The target is GINS complex subunit 2 from Fistulifera solaris, or possibly one domain of it. Its site combines a largely hydrophobic helical surface with neighbouring loops and scattered charges, and the design set against it is a 94-residue, four-helix minibinder.

Target sequence: MNTAQPSLLLPAAGQDGSSFRASFSAEETHVEVIPDFTASPSFMAGVPVQVPLWKAELLQTRSLGRIVFPDWLSIDKLRPILQQEKTQPLLTTSLPFYYYELTRKLTNRPRHDDTNPDVLRLLVEDIFQVRVEKLRQQFPAYLALMEDQDIPKVDVPGIASAELVLLGPFLLQALGDRALLLQQTKTNKNDAAEERGEDTVTGEPIRPKVPLRRFRR

Starting binder sequence: SAEELKELIDSFIEEIAKDNPEIAESLFEQLDEAKNERKYAEVAVAAFFPAYILQIKRAKKLLENKNISEESREQIKKILERLEEYKEQAKELL

In silico complex, binder last:
């Protein structure tokens, strides 16, 4: 009924996480499909096979097979997971990384069995909202601590793709802020070079940037 | 793509390394040990907030230095205002 706002840490008006979604895609996640055809050696009619989601959707759209729901996408599994999520202060890892996207894609297609896709979507949405509320409580506290001290470690174990997408507008704002600050640093370096008044380079500078990264071992 | 995400995470950790090499080294180790998308996402979040806060602290130092343009000064002030708004929202949750 009421849609929870994204994170209190995220910029709100006029933005969403759609551009950030390009970095994370559920389409390579493997799902089980039962093909209607045989194409040796990979496909045998009636025999379940694991394929990437993009291929499973293609096969189903062309009526060449049907997708089998993963075991976790059932009422019997989702109800206990919802309760675990409600009682535990940290995010659980009971669901796969793309659990939200998979649910939406798999339950949004016609089915001929007795599955109740509306109940499944409702349960997963409830799980998502509980997880989002945990993040909303946690992130402002981190910002308040960082303002007063040296940088503490930030640790958010168990985060999944759906919660990370809510951070998308905030991440984009941070990239813009970083670009602005880097531009200021670059201007200061150019001013210092002009103040020296030394011999100018006779062509375009061809200098690769060298990152300041420590060696491993 | 995973390569683009790793490059973004690398840039955040490099920013942290300028101020706190010990935290940066720990994050680089976690990134190198990451074997799946969930671990990459966890490292991304762990690196993002410290790097963002360091940018805010440097923005505050830039405002004190008085060597920046009026336009940049206004943008930096807006960034600081957003941070204070987030802090006030966090207080209402308690």
């Amino acid at each position: 009924m009421n849609t929870a706002q994204p994170s209190l840490l995220l910029p709100a008006a006029g933005q969403d996480g759609s551009s950030f979604r390009a970095s994370f895609s559920a389409e390579e996640t493997h799902v089980e499909v039962i093909p209607d055809f045989t194409a040796s050696p990979s496909f045998m009619a009636g025999v379940p096979v694991q394929v990437p989601l993009w291929k499973a959707e293609l096969l189903q759209t062309r009526s060449l097979g049907r997708i089998v729901f993963p075991d976790w996408l059932s009422i019997d599994k989702l109800r206990p997971i919802l309760q675990q999520e409600k009682t535990q202060p940290l995010l659980t890892t009971s669901l796969p990384f793309y659990y939200y996207e998979l649910t939406r894609k798999l339950t949004n297609r016609p089915r001929h069995d007795d599955t109740n896709p509306d109940v499944l979507r409702l349960l997963v949405e409830d799980i998502f909202q509980v997880r989002v509320e945990k993040l909303r409580q946690q992130f402002p506290a981190y910002l308040a601590l960082m303002e007063d001290q040296d940088i503490p470690k930030v640790d958010v174990p168990g985060i999944a793709s759906a919660e990370l997408v809510l951070l998308g507008p905030f991440l984009l704002q941070a990239l813009g802020d970083r670009a602005l600050l880097l531009q200021q640093t670059k201007t200061n370096k150019n001013d210092a070079a002009e103040e020296r008044g030394e011999d100018t380079v006779t062509g375009e500078p061809i200098r690769p940037k060298v990152p300041l990264r420590r060696f491993r071992r | 793509s995973a390569e683009e995400l790793k490059e973004l995470i690398d840039s955040f950790i490099e920013e942290i390394a300028k101020d706190n090499p010990e935290i940066a080294e720990s994050l680089f180790e976690q990134l190198d040990e990451a074997k799946n998308e969930r671990k990459y996402a966890e490292v991304a979040v762990a690196a993002f907030f410290p790097a963002y806060i360091l940018q805010i602290k440097r923005a505050k130092k830039l405002l004190e230095n008085k060597n920046i343009s009026e336009e940049s000064r206004e943008q930096i002030k807006k960034i600081l205002e957003r941070l204070e708004e987030y802090k006030e929202q966090a207080k209402e949750l308690l």

Every structure described here, and every gain, loss or lack of change in binding, is a computational estimate and has not been measured.

In the starting model, binder helix 3 runs from the target's Phe97 loop past Phe139, Met146 and Phe170 to Leu181, with the other helices adding flanking contacts. Each round modifies the current lead, which is initially the starting design.

## Round 1: positions 54 and 68

Predicted binding for L54I/I68Y is on a par with the current lead. Binder Ile54 touches target Ile151 just as leucine does, so either isomer appears to serve. Tyr68, in a binder loop, reaches target Asn188 where isoleucine has no lasting contact, but the added touch brings no net benefit. Neither substitution is kept.

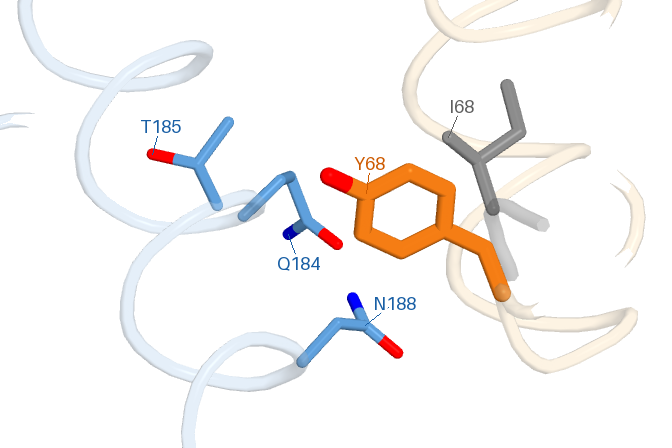
The I68Y substitution near target Gln184, Thr185 and Asn188, with the old side chain gray, the new one orange and target residues blue. Dashes in these pictures mark polar contacts in a single prediction; only those that persist from model to model count as bonds in the text.

## Round 2: positions 41 and 79

A41F/I79N leaves the binder's modelled hold on the target far looser. In the lead, Ala41 of helix 3 sits against target Phe97, and Ile79 of helix 4 against target Asp177. The variant cannot be placed reliably, so its contacts are unknown. A phenyl ring may crowd the space that alanine occupies, while asparagine gives up nonpolar surface. The pair is discarded.

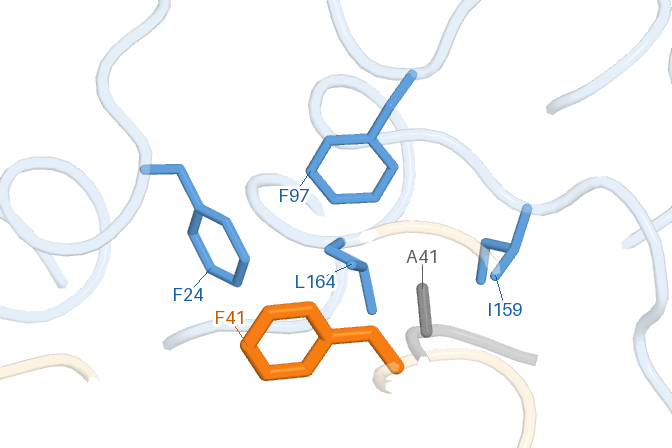
The A41F substitution with target Phe24, Phe97, Ile159 and Leu164.

## Round 3: positions 38 and 46

R38Q/A46L seems, by prediction, to hurt binding and is dropped. Binder Arg38 lies along target Thr93, Phe97 and Gly158 and hydrogen-bonds to the Leu95 backbone, while binder Ala46 only grazes target Val154. No dependable complex emerges for the variant. Glutamine may be too short to replace arginine, or leucine too bulky to replace alanine.

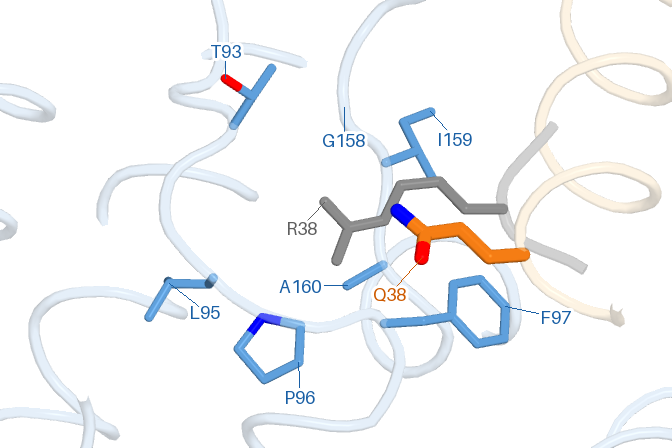
The R38Q substitution beside target Thr93, Leu95, Phe97 and Gly158.

## Round 4: positions 49 and 55

For F49L/Q55P, the computed result is a loss of binding relative to the current lead. Binder Phe49 nestles among target Phe139, Leu143, Met146 and Val154, and binder Gln55 meets target Leu181. The variant's placement is uncertain. Leucine would fill less of the hydrophobic pocket, and proline, lacking a backbone NH, could distort helix 3. Either might explain the loss, and the lead stands.

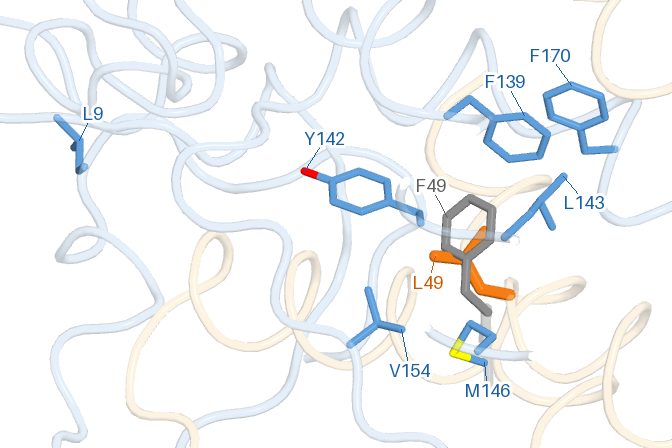
The F49L substitution among target Phe139, Leu143, Met146 and Val154.

## Round 5: positions 5 and 28

L5V/F28W leaves the predicted grip about as it was. In binder helix 1, Leu5 touches target Phe24, whereas valine meets Phe20 and Ser23. In helix 2, Phe28 lies against target Arg213 and Arg216, and tryptophan retains only Arg213. These flanking positions appear to tolerate some change in size, but neither substitution is carried forward.

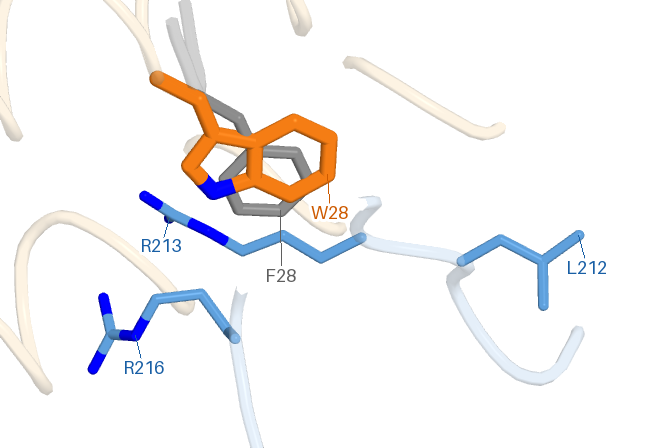
The F28W substitution near target Leu212, Arg213 and Arg216.

## Round 6: positions 38 and 54

R38K/L54I is expected to hurt binding and is set aside. Binder Lys38 still touches target Phe97 but loses arginine's contacts with Thr93 and Gly158 and its hydrogen bond to the Leu95 backbone. Binder Ile54 stays against target Ile151. Since L54I was part of a neutral pair in round 1, lysine is the likelier cause: it preserves the charge but lacks the broad guanidinium group that can donate hydrogen bonds in several directions.

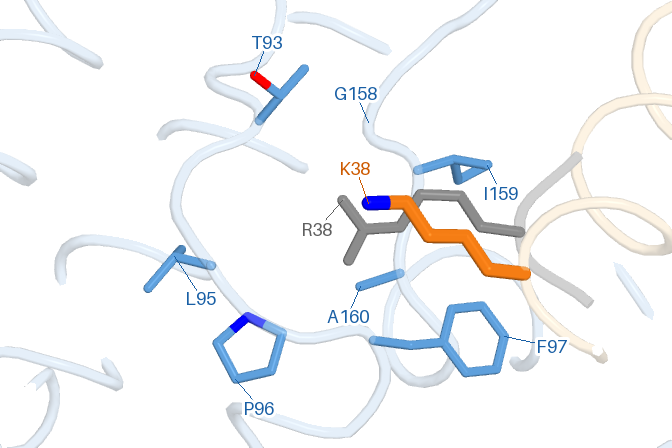
The R38K substitution with target Thr93, Leu95, Phe97 and Gly158.

## Round 7: positions 28 and 38

Modelled binding for F28Y/R38K falls below that of the current lead, which is retained. The binder settles differently, and its Tyr28 keeps neither of phenylalanine's contacts with target Arg213 and Arg216. Binder Lys38 touches target Phe97 and hydrogen-bonds to the backbone of Thr93 in place of Leu95. Tyrosine may contribute, but a second loss with lysine strengthens the case for arginine.

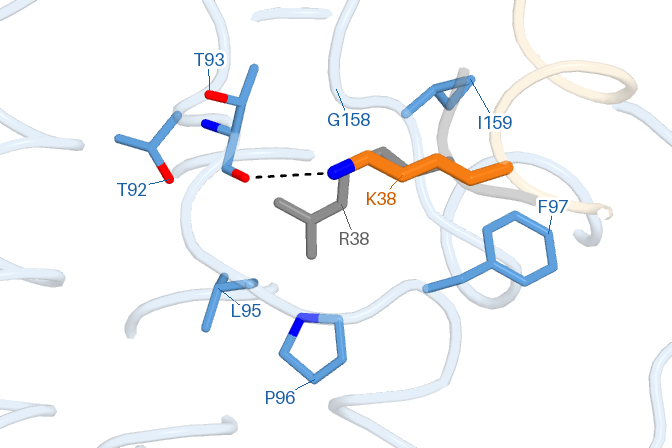
The R38K substitution near target Thr92, Thr93, Leu95 and Phe97.

## Round 8: positions 14 and 49

E14I/F49Y leaves the computed hold essentially unchanged. Binder position 14 has no persistent partner as either glutamate or isoleucine. Binder Tyr49 keeps target Phe139 and Val154 and trades Leu143 and Met146 for Gln138 and Tyr142. The pocket thus seems able to accommodate a hydroxyl on the aromatic ring. With nothing gained, the pair is not adopted.

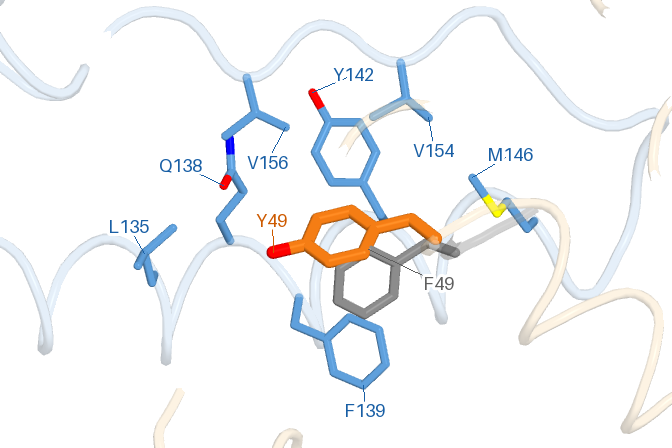
The F49Y substitution among target Gln138, Phe139, Tyr142 and Val154.

## Round 9: positions 28 and 49

F28Y/F49E appears to hurt predicted binding severely and is rejected. The model finds no reliable arrangement for the complex. Glutamate would put a carboxylate where binder Phe49 meets target Phe139 and Met146, and burying a charge among nonpolar groups is costly. That is a plausible cause, although tyrosine also alters the binder ring that faces target Arg213 and Arg216.

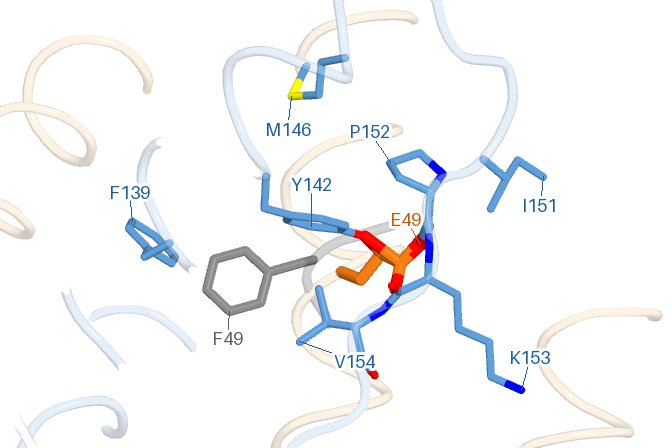
The F49E substitution with target Phe139, Tyr142, Met146 and Val154.

## Round 10: positions 41 and 79

For A41E/I79V, the predicted result is a large loss against the current lead, so neither is kept. How the variant sits is unresolved. Glutamate brings bulk and charge to the spot where binder Ala41 meets target Phe97, while valine shortens the binder side chain facing target Asp177. Together with round 2, this suggests little room at position 41, though both rounds also remove Ile79.

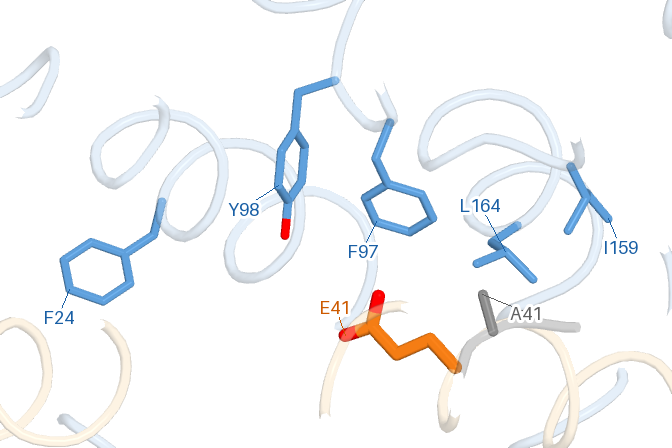
The A41E substitution near target Phe24, Phe97, Tyr98 and Ile159.

## Round 11: positions 38 and 48

R38G/F48W leaves the expected hold much weaker and is discarded. No trustworthy placement is obtained. Glycine removes the binder side chain that reaches target Leu95 and Phe97, and it also favors helices poorly. Tryptophan may be too large where binder Phe48 fits against target Phe170, Leu171 and Ala174. The two effects cannot be separated.

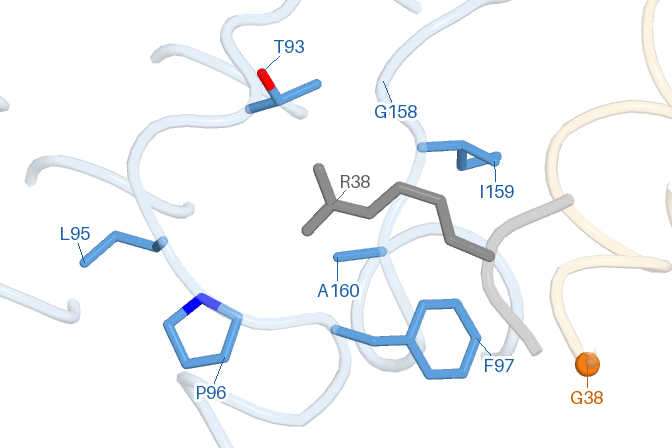
The R38G substitution, laid onto the earlier design's pose, with target Thr93, Leu95, Phe97 and Gly158.

## Round 12: positions 10 and 55

D10E/Q55L is predicted to help binding greatly, and the variant becomes the current lead. Binder Asp10 forms a salt bridge with target Arg213, whereas Glu10 has no regular partner. Where binder Gln55 touches target Leu181, leucine lies against Ala174 and Arg178. The binder repositions, and its Ile76 now meets Leu181.

Leucine plausibly suits the alanine methyl group and the aliphatic stem of arginine better than a polar amide does, though neither substitution is tested alone. The gain comes despite the lost salt bridge and a close approach of like charges, binder Arg58 and target Arg178.

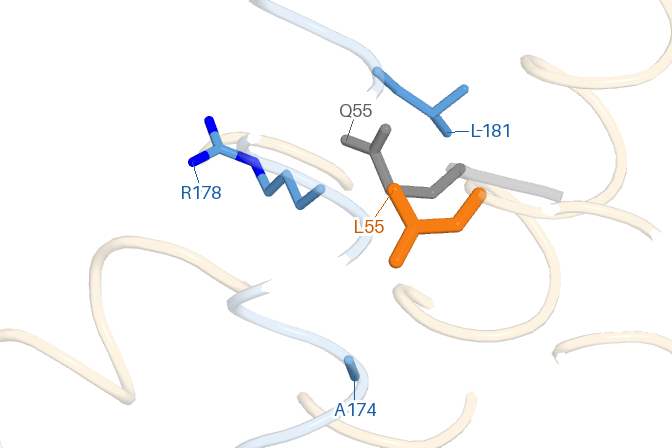
The Q55L substitution with target Ala174, Arg178 and Leu181.

## Round 13: positions 23 and 50

Computed binding for I23V/P50Q shows a large loss relative to the new lead, which stays. In that lead, binder Ile23 and Pro50 both touch target Ile151, and Pro50 also meets Met146. The shorter Val23 loses contact, Gln50 moves to target Pro152, and the binder is displaced. Losing nonpolar cover over Ile151 may be the cost, and replacing proline could also alter the shape of helix 3.

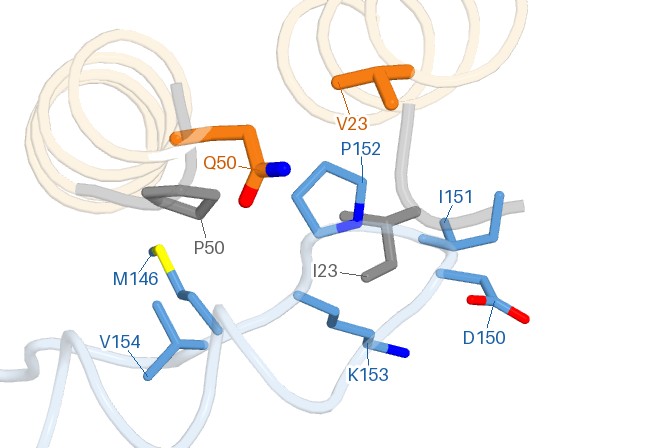
The P50Q and I23V substitutions near target Met146, Ile151, Pro152 and Lys153.

## Round 14: positions 11 and 27

S11Q/L27Y leaves the modelled hold tighter, and both substitutions join the current lead. Binder Ser11 only brushes target Leu175 and Arg178, whereas glutamine rests against Leu175 and has a backbone hydrogen bond with Arg178. Binder Leu27 has no stable partner, but tyrosine lies along target Lys153 and hydrogen-bonds to the Val154 backbone. Binder Ile23 and Ser26 also gain contact with Lys153.

Both new side chains appear to bridge gaps at the rim, combining nonpolar contact with a polar tip. Their separate contributions are unknown.

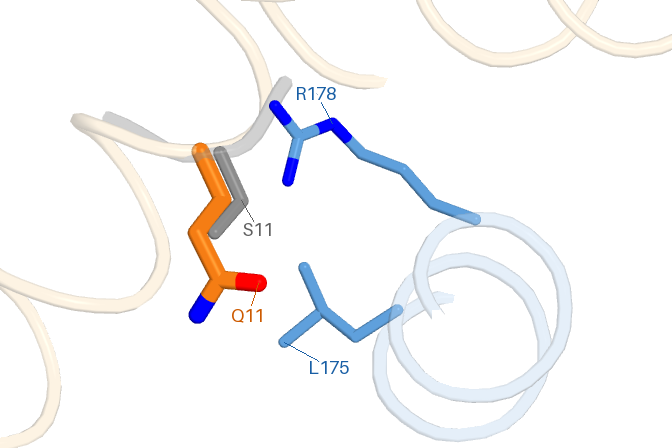
The S11Q substitution beside target Leu175 and Arg178.

## Round 15: positions 49 and 50

F49N/P50N seems, in the prediction, to hurt binding badly and is not kept. Binder Asn49 touches target Leu143 and Met146 but loses phenylalanine's contact with Phe139. Binder Asn50 retains Met146 but loses proline's contact with Ile151. The binder also reorients, breaking the salt bridge from its Glu14 to target Arg178. Small polar amides probably cover this hydrophobic patch poorly.

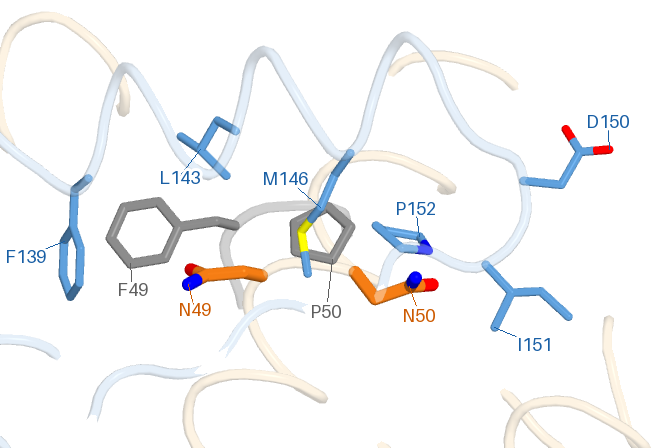
The F49N and P50N substitutions with target Phe139, Leu143, Met146 and Ile151.

## Round 16: positions 8 and 69

For L8I/S69T, the computed result is parity with the current lead, which remains in place. Binder Ile8 keeps leucine's contact with target Leu175 and adds Phe20. In a binder loop, Thr69 gives up serine's faint touch on target Asn188. Elsewhere, binder Gln89 and Ala90 lose contact with target Phe170, so the small changes may offset one another.

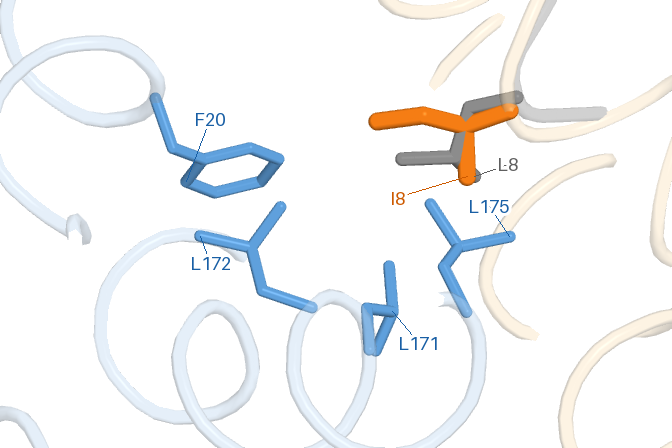
The L8I substitution among target Phe20, Leu171, Leu172 and Leu175.

## Round 17: positions 55 and 83

L55F/L83F leaves the predicted hold far looser and is rejected. Binder Phe55 loses leucine's contact with target Ala174 and spreads over Asp177, Arg178 and Leu181. Binder Phe83 moves from leucine's partner, target Asp177, to Leu143 and Glu147. The binder changes its seating, and its Gln75 and Ile76 leave target Gln184. One or both rings may be too bulky for the helices to lie closely together.

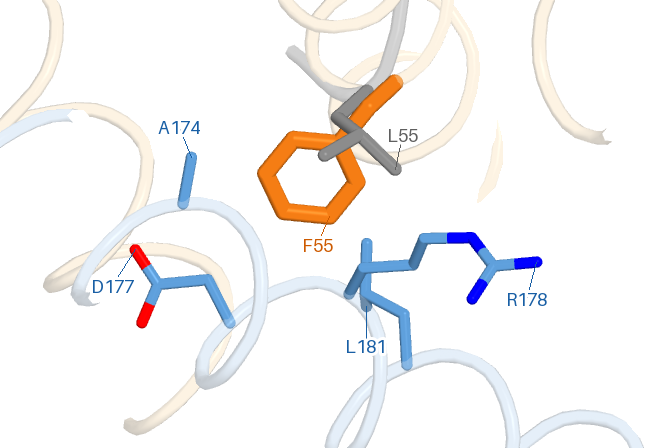
The L55F substitution with target Ala174, Asp177, Arg178 and Leu181.

## The resulting design and its interface

The best design overall is the round 14 variant, carrying D10E/S11Q/L27Y/Q55L. It is predicted to bind far better than the starting design, with a confidently modelled interface.

Final binder sequence: SAEELKELIEQFIEEIAKDNPEIAESYFEQLDEAKNERKYAEVAVAAFFPAYILLIKRAKKLLENKNISEESREQIKKILERLEEYKEQAKELL

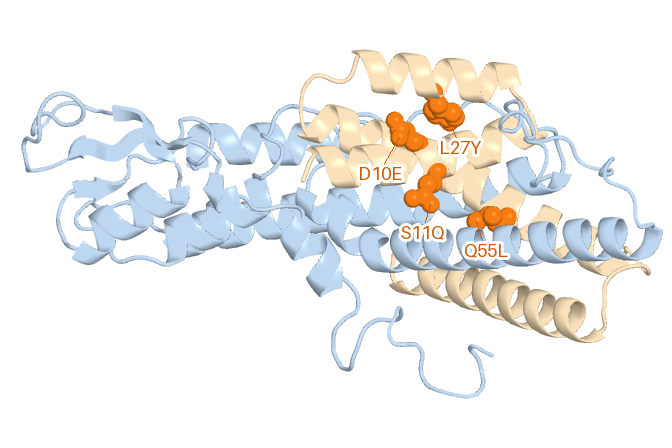
The whole final complex, with the target pale blue, the binder pale orange and the side chains that differ from the start as orange spheres.

The predictions favor a largely nonpolar face on binder helix 3. This includes Phe48 against target Phe170 and Leu171, an aromatic ring at position 49 against target Phe139, Pro50 against target Met146 and Ile151, and a medium aliphatic residue, Leu55, against target Ala174 and Arg178. At the target's Phe97 loop, they favor a small binder residue at position 41 and arginine at 38, which hydrogen-bonds to the target backbone.

Around this core, the favored binder has Gln11 by target Leu175 and Arg178 and Tyr27 by target Lys153 and Val154, and it retains Ile23 and Ile79. Conservative changes at binder positions 5, 8 and 54 appear tolerated, and the salt bridge from position 10 seems dispensable.

Because substitutions come in pairs, the cautions are inferences. The models argue against replacing binder Arg38 even with lysine, enlarging Ala41, placing small polar or charged residues at 49, or polar amides at 50. They also disfavor proline at 55 and the pairing of phenylalanines at 55 and 83.